The target was a DUF3224 domain-containing protein from Pseudomonas.

Target sequence: MRNQKNANGEFSGTISKNDAPTDFVGESFYLYYDDRELEIYAGDKVSENRWSSITLTLTPNIVAGKHVLDNFSSFRSAMVVPAEPDSLQNYEGTLDITPDHTNRHYKGKLSLTAKSNGSDTYKIDATFDLQEST

Starting minibinder sequence: DLMIQLFPLYDKKGAKLELRVRYPRGDDDAEATAKKAIKKLAKKLGAKDAKMKVDKDRGKVTITFTPKSLDNLPPPLLPVEDVLNADDDD

The predicted pose of the binder on its target:
């Protein structure tokens, strides 16, 4: 299994704080995989010194379909850095993915909720279509 | 080709940066290269209170530090070779 870092494509949607949406439009993408995990990363540069990002950690042989976020499932974890200074936790949600592990091409739809330390509620809804760079 | 991921970590006291490189598990040369790259970039960003962790079982090395400034941060994903080949007088 090979480590590969760069990808091209799209990863876009919204990150909503207490029902107030902010667009997420990925511009930098990363795929990592080995015999233990598959990681999908998208970054969205909000300003000169601030990035928003979404990182998904999956099992390396995830099958097509809808997966519930659970440390013991194929959709193991998520980390979302919102556009504003905040720390998110208590993620719940689903990932509907169409993986092509041979060509390293991953398409999917993500639906998450999370909570901040300050009792704000976040909702993350995004779609992606990412191809490993040659 | 090894890549550096850059994660800003916001909290109430300010911001820290985490630089992370994933490398092939068991590849000691890649591990050494990754360590060198994130140390060099952290130094360039004015790192204070830097802490490095190596997870050999997952092939992951990270450095977390307080940067000198949050202005003009590098891209959130950049090649290790670009850091290693960069001139130190930036």
């Amino acid at each position: 299994m090979r480590n590969q870092k760069n990808a091209n494509g799209e990863f876009s949607g919204t990150i909503s704080k207490n029902d107030a949406p902010t667009d997420f439009v990925g511009e930098s993408f990363y795929l990592y995989y080995d015999d233990r995990e598959l990681e999908i990363y998208a970054g969205d540069k909000v300003s000169e010194n601030r990035w928003s990002s979404i990182t998904l950690t999956l099992t390396p042989n995830i099958v097509a379909g809808k997966h519930v976020l659970d440390n013991f499932s194929s959709f193991r974890s998520a980390m979302v850095v919102p556009a504003e200074p905040d720390s998110l936790q208590n993620y719940e949600g689903t990932l509907d993915i169409t993986p092509d592990h041979t060509n390293r091409h991953y398409k999917g739809k993500l639906s998450l909720t999370a909570k901040s330390n300050g009792s704000d509620t976040y909702k993350i809804d995004a779609t992606f279509d990412l191809q490993e760079s040659t | 080709d090894l890549m550096i991921q850059l994660f800003p970590l916001y909290d109430k006291k300010g911001a820290k940066l985490e630089l992370r490189v994933r490398y092939p598990r068991g590849d000691d040369d890649a591990e050494a290269t990754a360590k060198k790259a994130i140390k060099k970039l952290a130094k360039k960003l004015g790192a204070k209170d830097a802490k490095m962790k190596v997870d050999k079982d997952r092939g992951k090395v990270t450095i977390t530090f307080t940067p000198k400034s949050l202005d003009n941060l590098p891209p959130p994903l950049l090649p290790v070779e670009d850091v290693l080949n960069a001139d130190d007088d930036d």

None of these binders was made or assayed; their structures and binding effects are all computed predictions.

The first variant carried p.Arg22Gln, and its predicted affinity fell. In the starting binder, Arg22 on the second strand lay against target Tyr32 and formed salt bridges with target Glu37 and Glu39. The variant could not be placed reliably on the target, so its contacts were unknown, but a neutral amide was probably a poor substitute for a positive charge beside those carboxylates. Arg22 was retained.

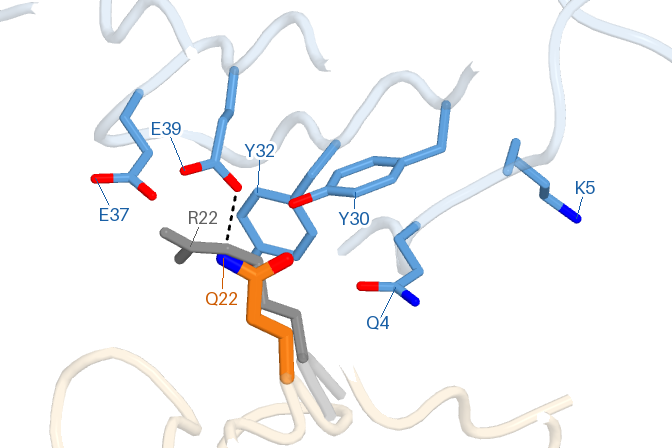
The p.Arg22Gln site, with the old side chain in gray, the new one in orange, and target residues including Tyr32, Glu37 and Glu39 in blue. Here and below, any dashes link polar atoms that lie close in one sampled model; some don't hold up in repeat predictions, and the text doesn't count them.

With p.Phe7Leu, on the binder's first strand, predicted affinity rose. Phenylalanine had touched target Tyr41 and Met79, whereas leucine reached only Met79. Elsewhere, binder Gln5 gained contact with target Gln4, and binder Tyr10 met target Arg50 and hydrogen-bonded to the backbone of target Trp51. The smaller hydrophobic side chain may have let its neighbors settle more closely. This variant became the parent sequence.

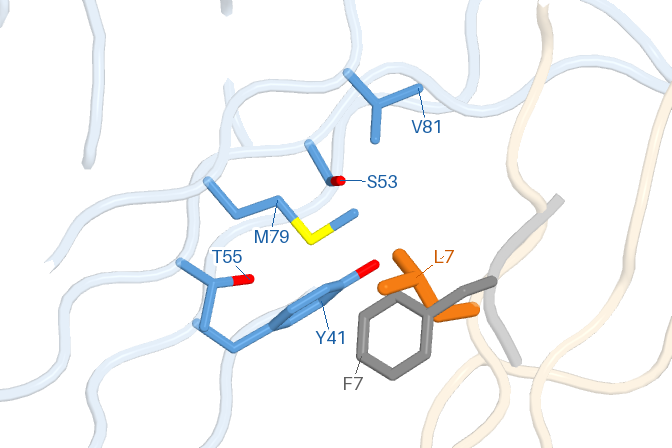
The p.Phe7Leu swap beside target Tyr41, Met79 and Val81.

The loop swap p.Pro24Phe ranked far lower than the parent sequence. Proline had rested against target Arg2; phenylalanine met target Met1 instead, and the binder shifted. Despite some new packing elsewhere, binder Gln5 lost its hydrogen bond to target Glu39, and binder Tyr10 lost its bond to the target's Trp51 backbone. A bulky ring in place of a compact, rigid residue apparently disturbed contacts well beyond the loop.

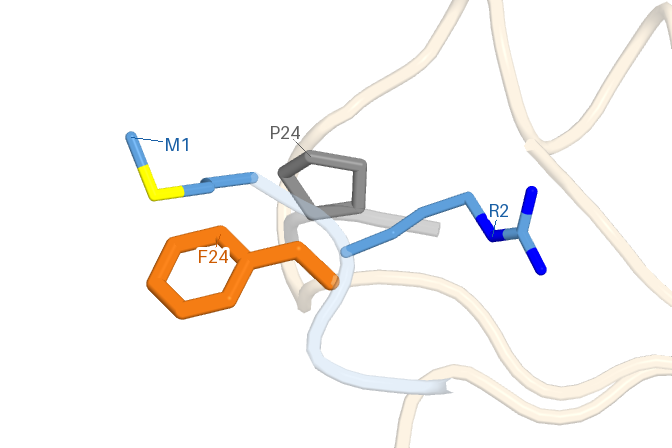
The p.Pro24Phe swap with target Met1 and Arg2.

Predicted affinity fell steeply with p.Tyr10Phe, which removed only a hydroxyl group from the first strand. Phenylalanine kept the packing against target Arg50 and Pro85, but lost contact with target Val81 and the hydrogen bonds to the backbones of target Trp51 and Asp86. The binder moved, and its Gln5 separated from target Gln4 and Glu39. The hydroxyl seemed to provide a polar anchor that the ring alone could not.

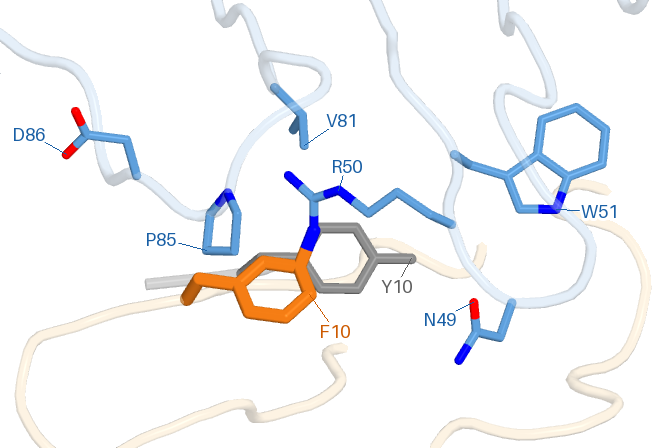
The p.Tyr10Phe site among target Arg50, Trp51, Val81, Pro85 and Asp86.

A variant combining p.Leu6Ile and p.Pro8Gln, both on the first strand, ranked higher. Binder position 6 made no lasting target contact before or after. At position 8, proline's packing against target Trp51 gave way to hydrogen bonds with the backbones of target Asn49 and Trp51, while binder Tyr10 traded its bonds to the target backbone for one to target Arg50. Glutamine's ability to donate hydrogen bonds, which proline lacks, offered a plausible explanation, although the swaps were not separated. Both entered the parent sequence.

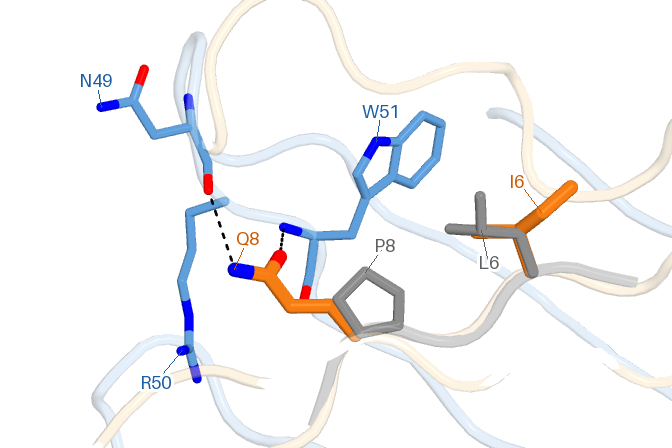
The p.Pro8Gln and p.Leu6Ile swaps, shown with target Asn49, Arg50 and Trp51.

Together, the loop swaps p.Leu2Gln and p.Leu70Asn caused a large fall in predicted affinity. Binder Leu2 had only grazed target Arg2, and glutamine made no steady contact. Binder Leu70 had packed against target Asn49, which asparagine scarcely reached. Binder Gln5 also lost its contacts with target Gln4 and Glu39. Making these leucines polar may have weakened packing at the interface or within the binder, but neither swap could be blamed alone.

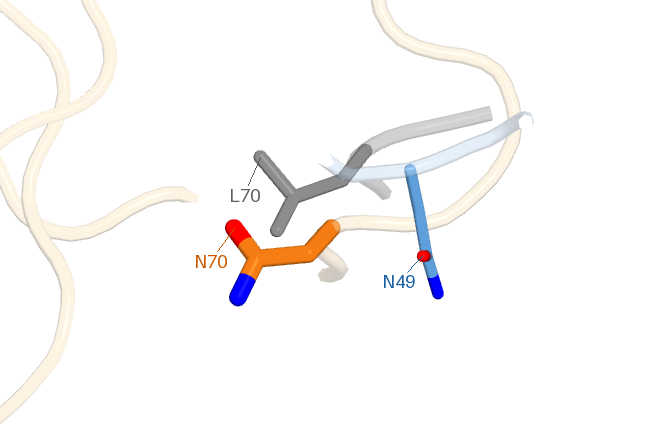
The p.Leu70Asn swap next to target Asn49.

The reversion p.Leu7Phe ranked lower than the parent sequence. The ring regained target Tyr41 and kept target Met79, while binder Pro24 lost contact with target Arg2. Leucine was thus preferred in both sequence backgrounds, even though phenylalanine touched more of the target, and Leu7 stayed.

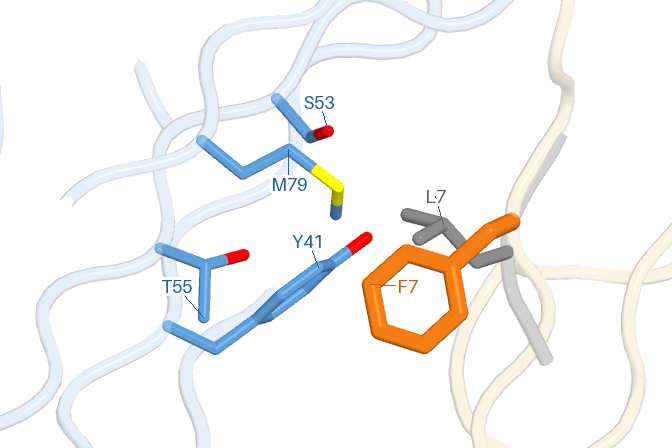
The p.Leu7Phe swap near target Tyr41, Ser53, Thr55 and Met79.

When p.Tyr23Asp on the second strand was paired with p.Arg58Asp in a loop, predicted affinity fell sharply. Binder position 23 lost its faint contact with target Arg2. Binder Arg58 had formed a salt bridge with target Glu37, whereas aspartate merely brushed target Arg36, and binder Arg25 stopped packing against that same arginine. Reversing a charge near Glu37 was a likely cost, though removing the tyrosine could also have contributed.

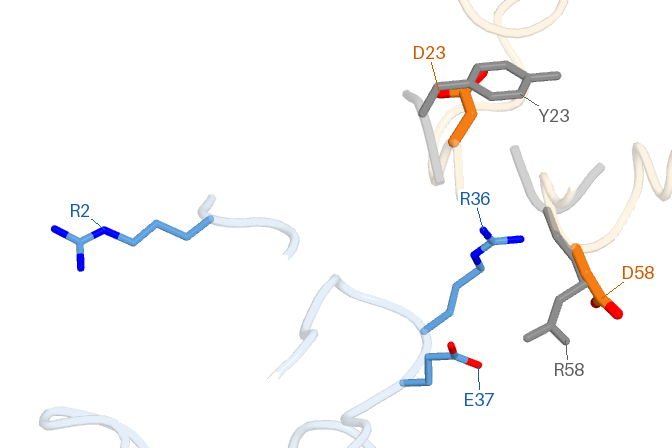
The p.Arg58Asp and p.Tyr23Asp swaps with target Arg2, Arg36 and Glu37.

The variant bearing p.Leu70Met and p.Pro76Ser ranked much lower. In the parent sequence's loops, Leu70 lay against target Asn49, and Pro76 against target Ser28, Tyr41 and Trp51. No dependable arrangement of the new complex emerged. Proline rings pack well on aromatic side chains, so a small, polar serine may have suited that patch poorly, but its effect could not be distinguished from that of the methionine.

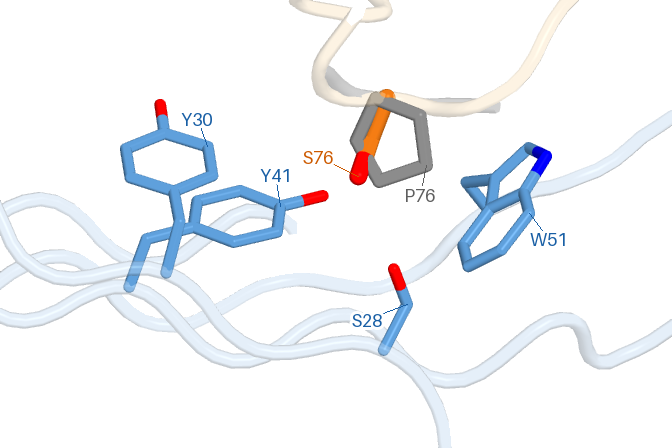
The p.Pro76Ser swap laid onto the earlier design's pose, with target Ser28, Tyr30, Tyr41 and Trp51.

Another pair of loop swaps, p.Arg25Lys and p.Asn72Leu, lowered predicted affinity greatly. Binder Arg25 had packed against target Arg36 despite their like charges; lysine kept the unfavorable proximity and lost the packing. Binder position 72 exchanged a glancing contact with target Glu48 for one with target Asn49. The binder shifted, and its Gln5 lost a hydrogen bond to target Tyr30. Either swap could have driven the rearrangement.

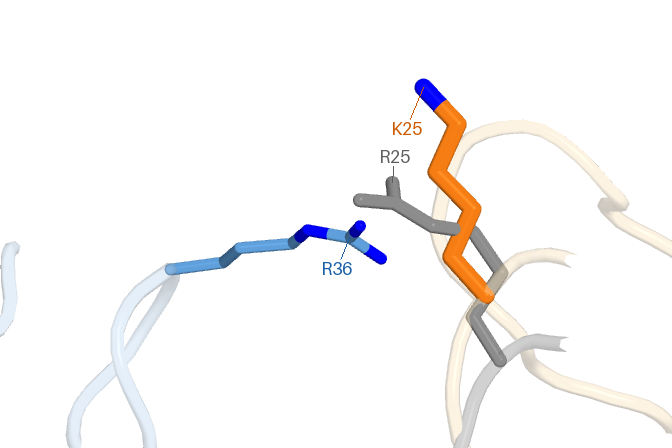
The p.Arg25Lys swap beside target Arg36.

With p.Leu73Arg, also in a loop, the design ranked far lower. Leucine had made only marginal contact with target Trp51, while arginine packed against target Asn49 and hydrogen-bonded to its backbone. However, binder Gln5 and Leu77 both lost target Gln4, and Gln5 lost its bond to target Glu39. These losses appeared to outweigh the local gain.

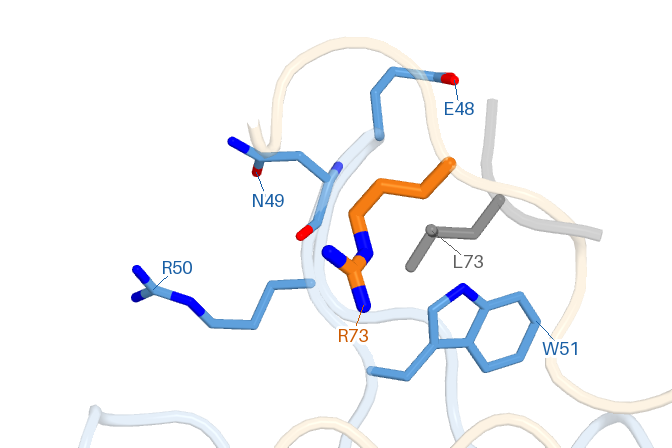
The p.Leu73Arg site with target Glu48, Asn49, Arg50 and Trp51.

The swap p.Gln8Lys brought a steep fall in predicted affinity. Glutamine had bonded to the backbones of target Asn49 and Trp51; lysine kept the Trp51 bond and packed against that residue, but let go of Asn49. The binder shifted, its Met3 and Gln5 parted from target Gln4, and Gln5 lost its bond to target Tyr30. A neutral amide, able both to donate and to accept hydrogen bonds, seemed the better match for this stretch of target backbone.

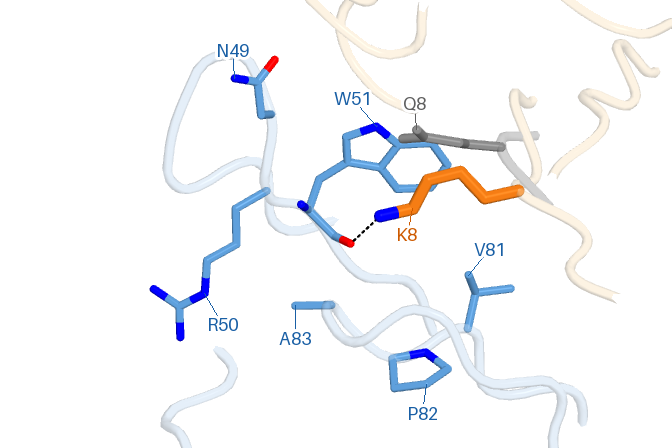
The p.Gln8Lys swap near target Asn49, Arg50 and Trp51.

On the first strand, p.Gln5Trp ranked lower than the parent sequence. Glutamine had packed against target Gln4 and Tyr30 and hydrogen-bonded to target Tyr30 and Glu39. Tryptophan lay against target Tyr30 and Tyr41 without those bonds, and binder Pro76 lost its own contact with Tyr41. The added aromatic surface evidently did not repay the loss of polar pairing.

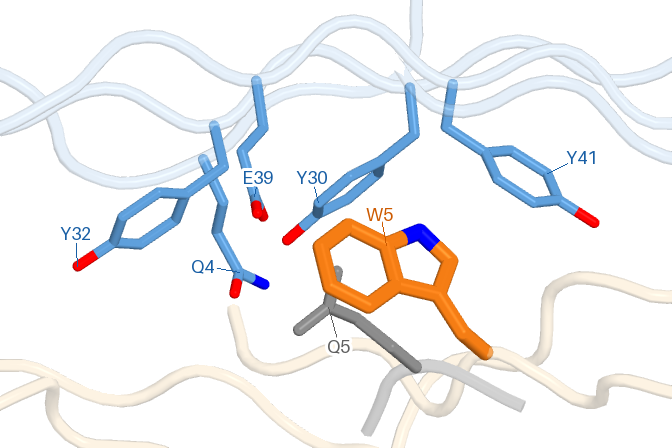
The p.Gln5Trp site among target Gln4, Tyr30, Glu39 and Tyr41.

Combining p.Gln5His with p.Leu9Ile on the same strand also lowered predicted affinity. Histidine packed against target Tyr41 and reproduced none of glutamine's hydrogen bonds, and binder Leu77 lost target Gln4. Isoleucine sat against target Met79, where leucine had only skimmed Met79 and Val81. The result was consistent with a need for Gln5's bonds, although this variant did not isolate them.

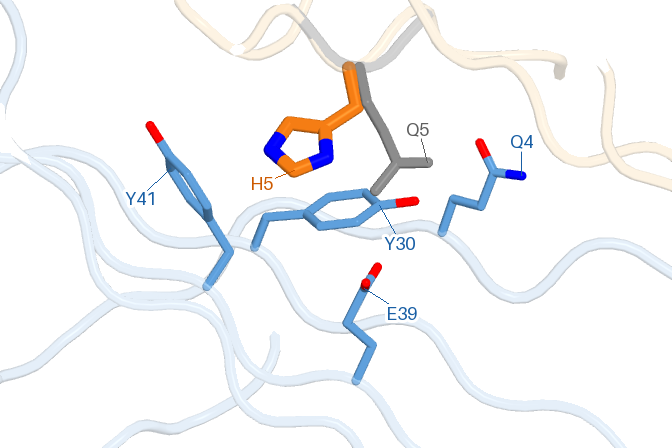
The p.Gln5His swap with target Gln4, Tyr30, Glu39 and Tyr41.

The p.Pro24Gln variant ranked lower. Both side chains packed against target Arg2, so the contacts did not explain the difference. Since phenylalanine had also fared worse here, proline's restraint of the binder loop may have mattered.

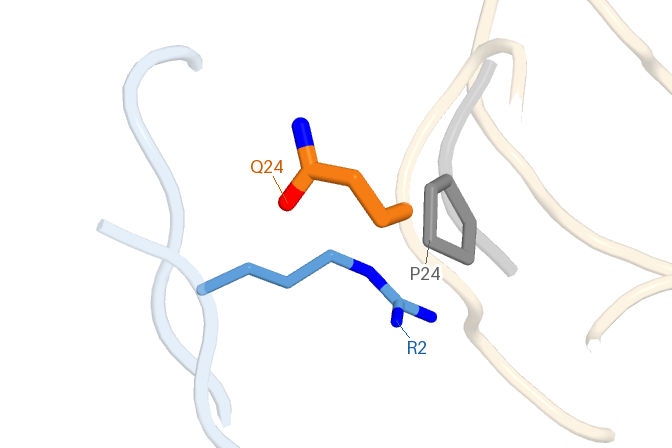
The p.Pro24Gln swap next to target Arg2.

With p.Met3Gln on the first strand, predicted affinity rose. Methionine and glutamine each lay against target Gln4, and no change in contacts accounted for the gain. An amide may simply have been more comfortable beside a polar neighbor. Gln3 was carried into the parent sequence.

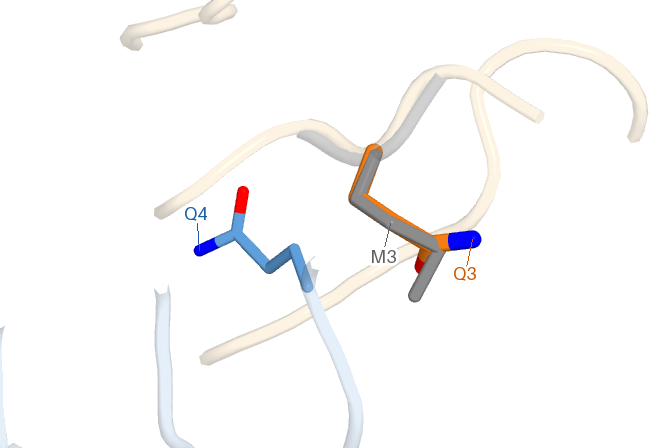
The p.Met3Gln swap beside target Gln4.

A variant with p.Gln5Val and p.Leu77Gln ranked far below this new parent sequence. Valine retained only packing against target Tyr30. On the binder's fifth strand, Leu77 had spanned target Gln4, Lys5, Asn6 and Tyr30; glutamine kept Tyr30 and hydrogen-bonded to Gln4 and Asn6. Binder Arg20 gained a bond to target Tyr30, while binder Arg22 lost its backbone bond to target Arg2. The new polar contacts apparently failed to replace what the swaps jointly removed.

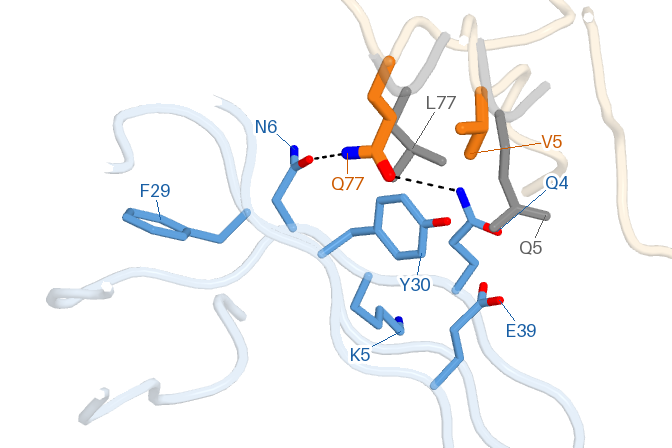
The p.Leu77Gln and p.Gln5Val swaps with target Gln4, Lys5, Asn6, Tyr30 and Glu39.

Predicted affinity fell a long way with p.Leu73Phe. Leucine had lightly touched target Asn49 and Trp51, and phenylalanine packed against both. Binder Tyr23 gained a backbone hydrogen bond to target Arg2, and binder Leu77 lost target Lys5. These changes hardly explained so large a fall, but, as with arginine, a larger residue at position 73 may have strained the loop or its fit.

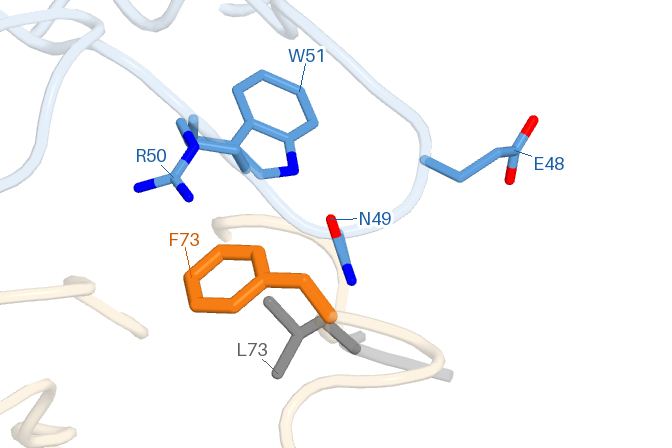
The p.Leu73Phe site near target Asn49 and Trp51.

The swap p.Tyr10Trp ranked lower. Tyrosine had hydrogen-bonded to target Arg50 and packed against target Arg50, Val81 and Pro85. Tryptophan kept the Arg50 and Pro85 packing and reached target Asp86, but lost Val81 and the hydrogen bond. The salt bridge from binder Arg58 to target Glu37 also disappeared. As with phenylalanine, an aromatic ring without the hydroxyl seemed insufficient.

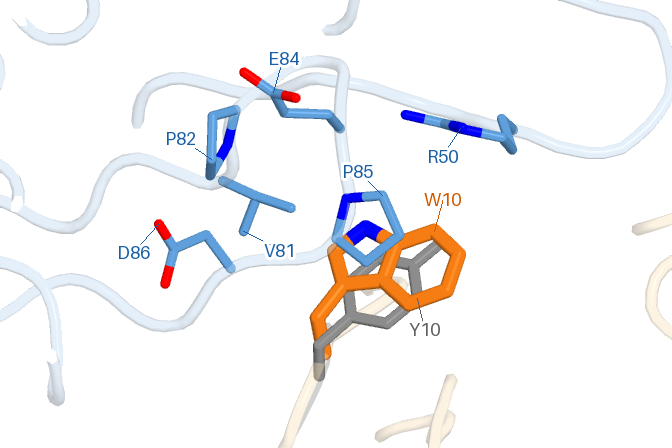
The p.Tyr10Trp swap among target Arg50, Val81, Pro85 and Asp86.

The best design overall carried p.Met3Gln, p.Leu6Ile, p.Phe7Leu and p.Pro8Gln, all on the first strand. It ranked far higher than the starting binder, and its interface was predicted with confidence.

Final sequence: DLQIQILQLYDKKGAKLELRVRYPRGDDDAEATAKKAIKKLAKKLGAKDAKMKVDKDRGKVTITFTPKSLDNLPPPLLPVEDVLNADDDD

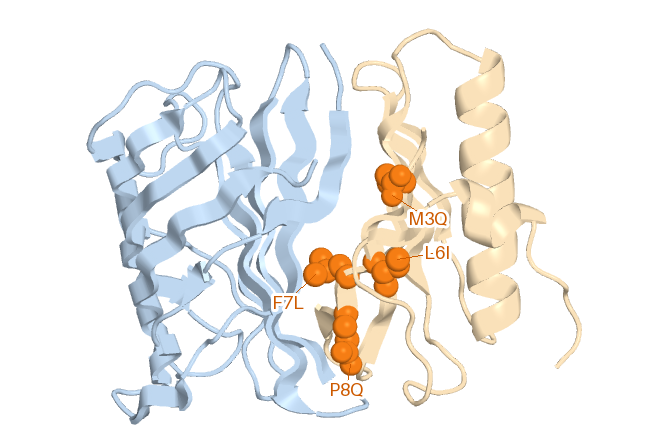
The whole final complex, with the target in pale blue, the binder in pale orange, and side chains that differ from the start as orange spheres.

Against this target, the predictions favored a first binder strand with well-placed polar groups and modest hydrophobic bulk. Binder Gln5 supplied an amide for target Tyr30 and Glu39, binder Gln8 bonded to the target backbone at Asn49 and Trp51, and binder Tyr10 combined aromatic packing with a hydrogen bond to target Arg50. Leucine was preferred to phenylalanine at binder position 7, against target Met79, and glutamine to methionine at position 3, against target Gln4.

Beyond that strand, the favored design met the target's acidic Glu37 and Glu39 with binder Arg20, Arg22 and Arg58, of which only Arg22 was varied alone. Binder Pro76 and Leu77 provided nonpolar packing on target Tyr30, Tyr41 and Trp51, though each was changed only alongside another swap. The predictions also favored keeping binder Pro24 and Leu73. They disfavored removing positive charge near the target's glutamates, placing bulkier residues at binder positions 24 and 73, and trading the hydrogen bonds at positions 5, 8 and 10 for packing, even when the replacement made new contacts of its own.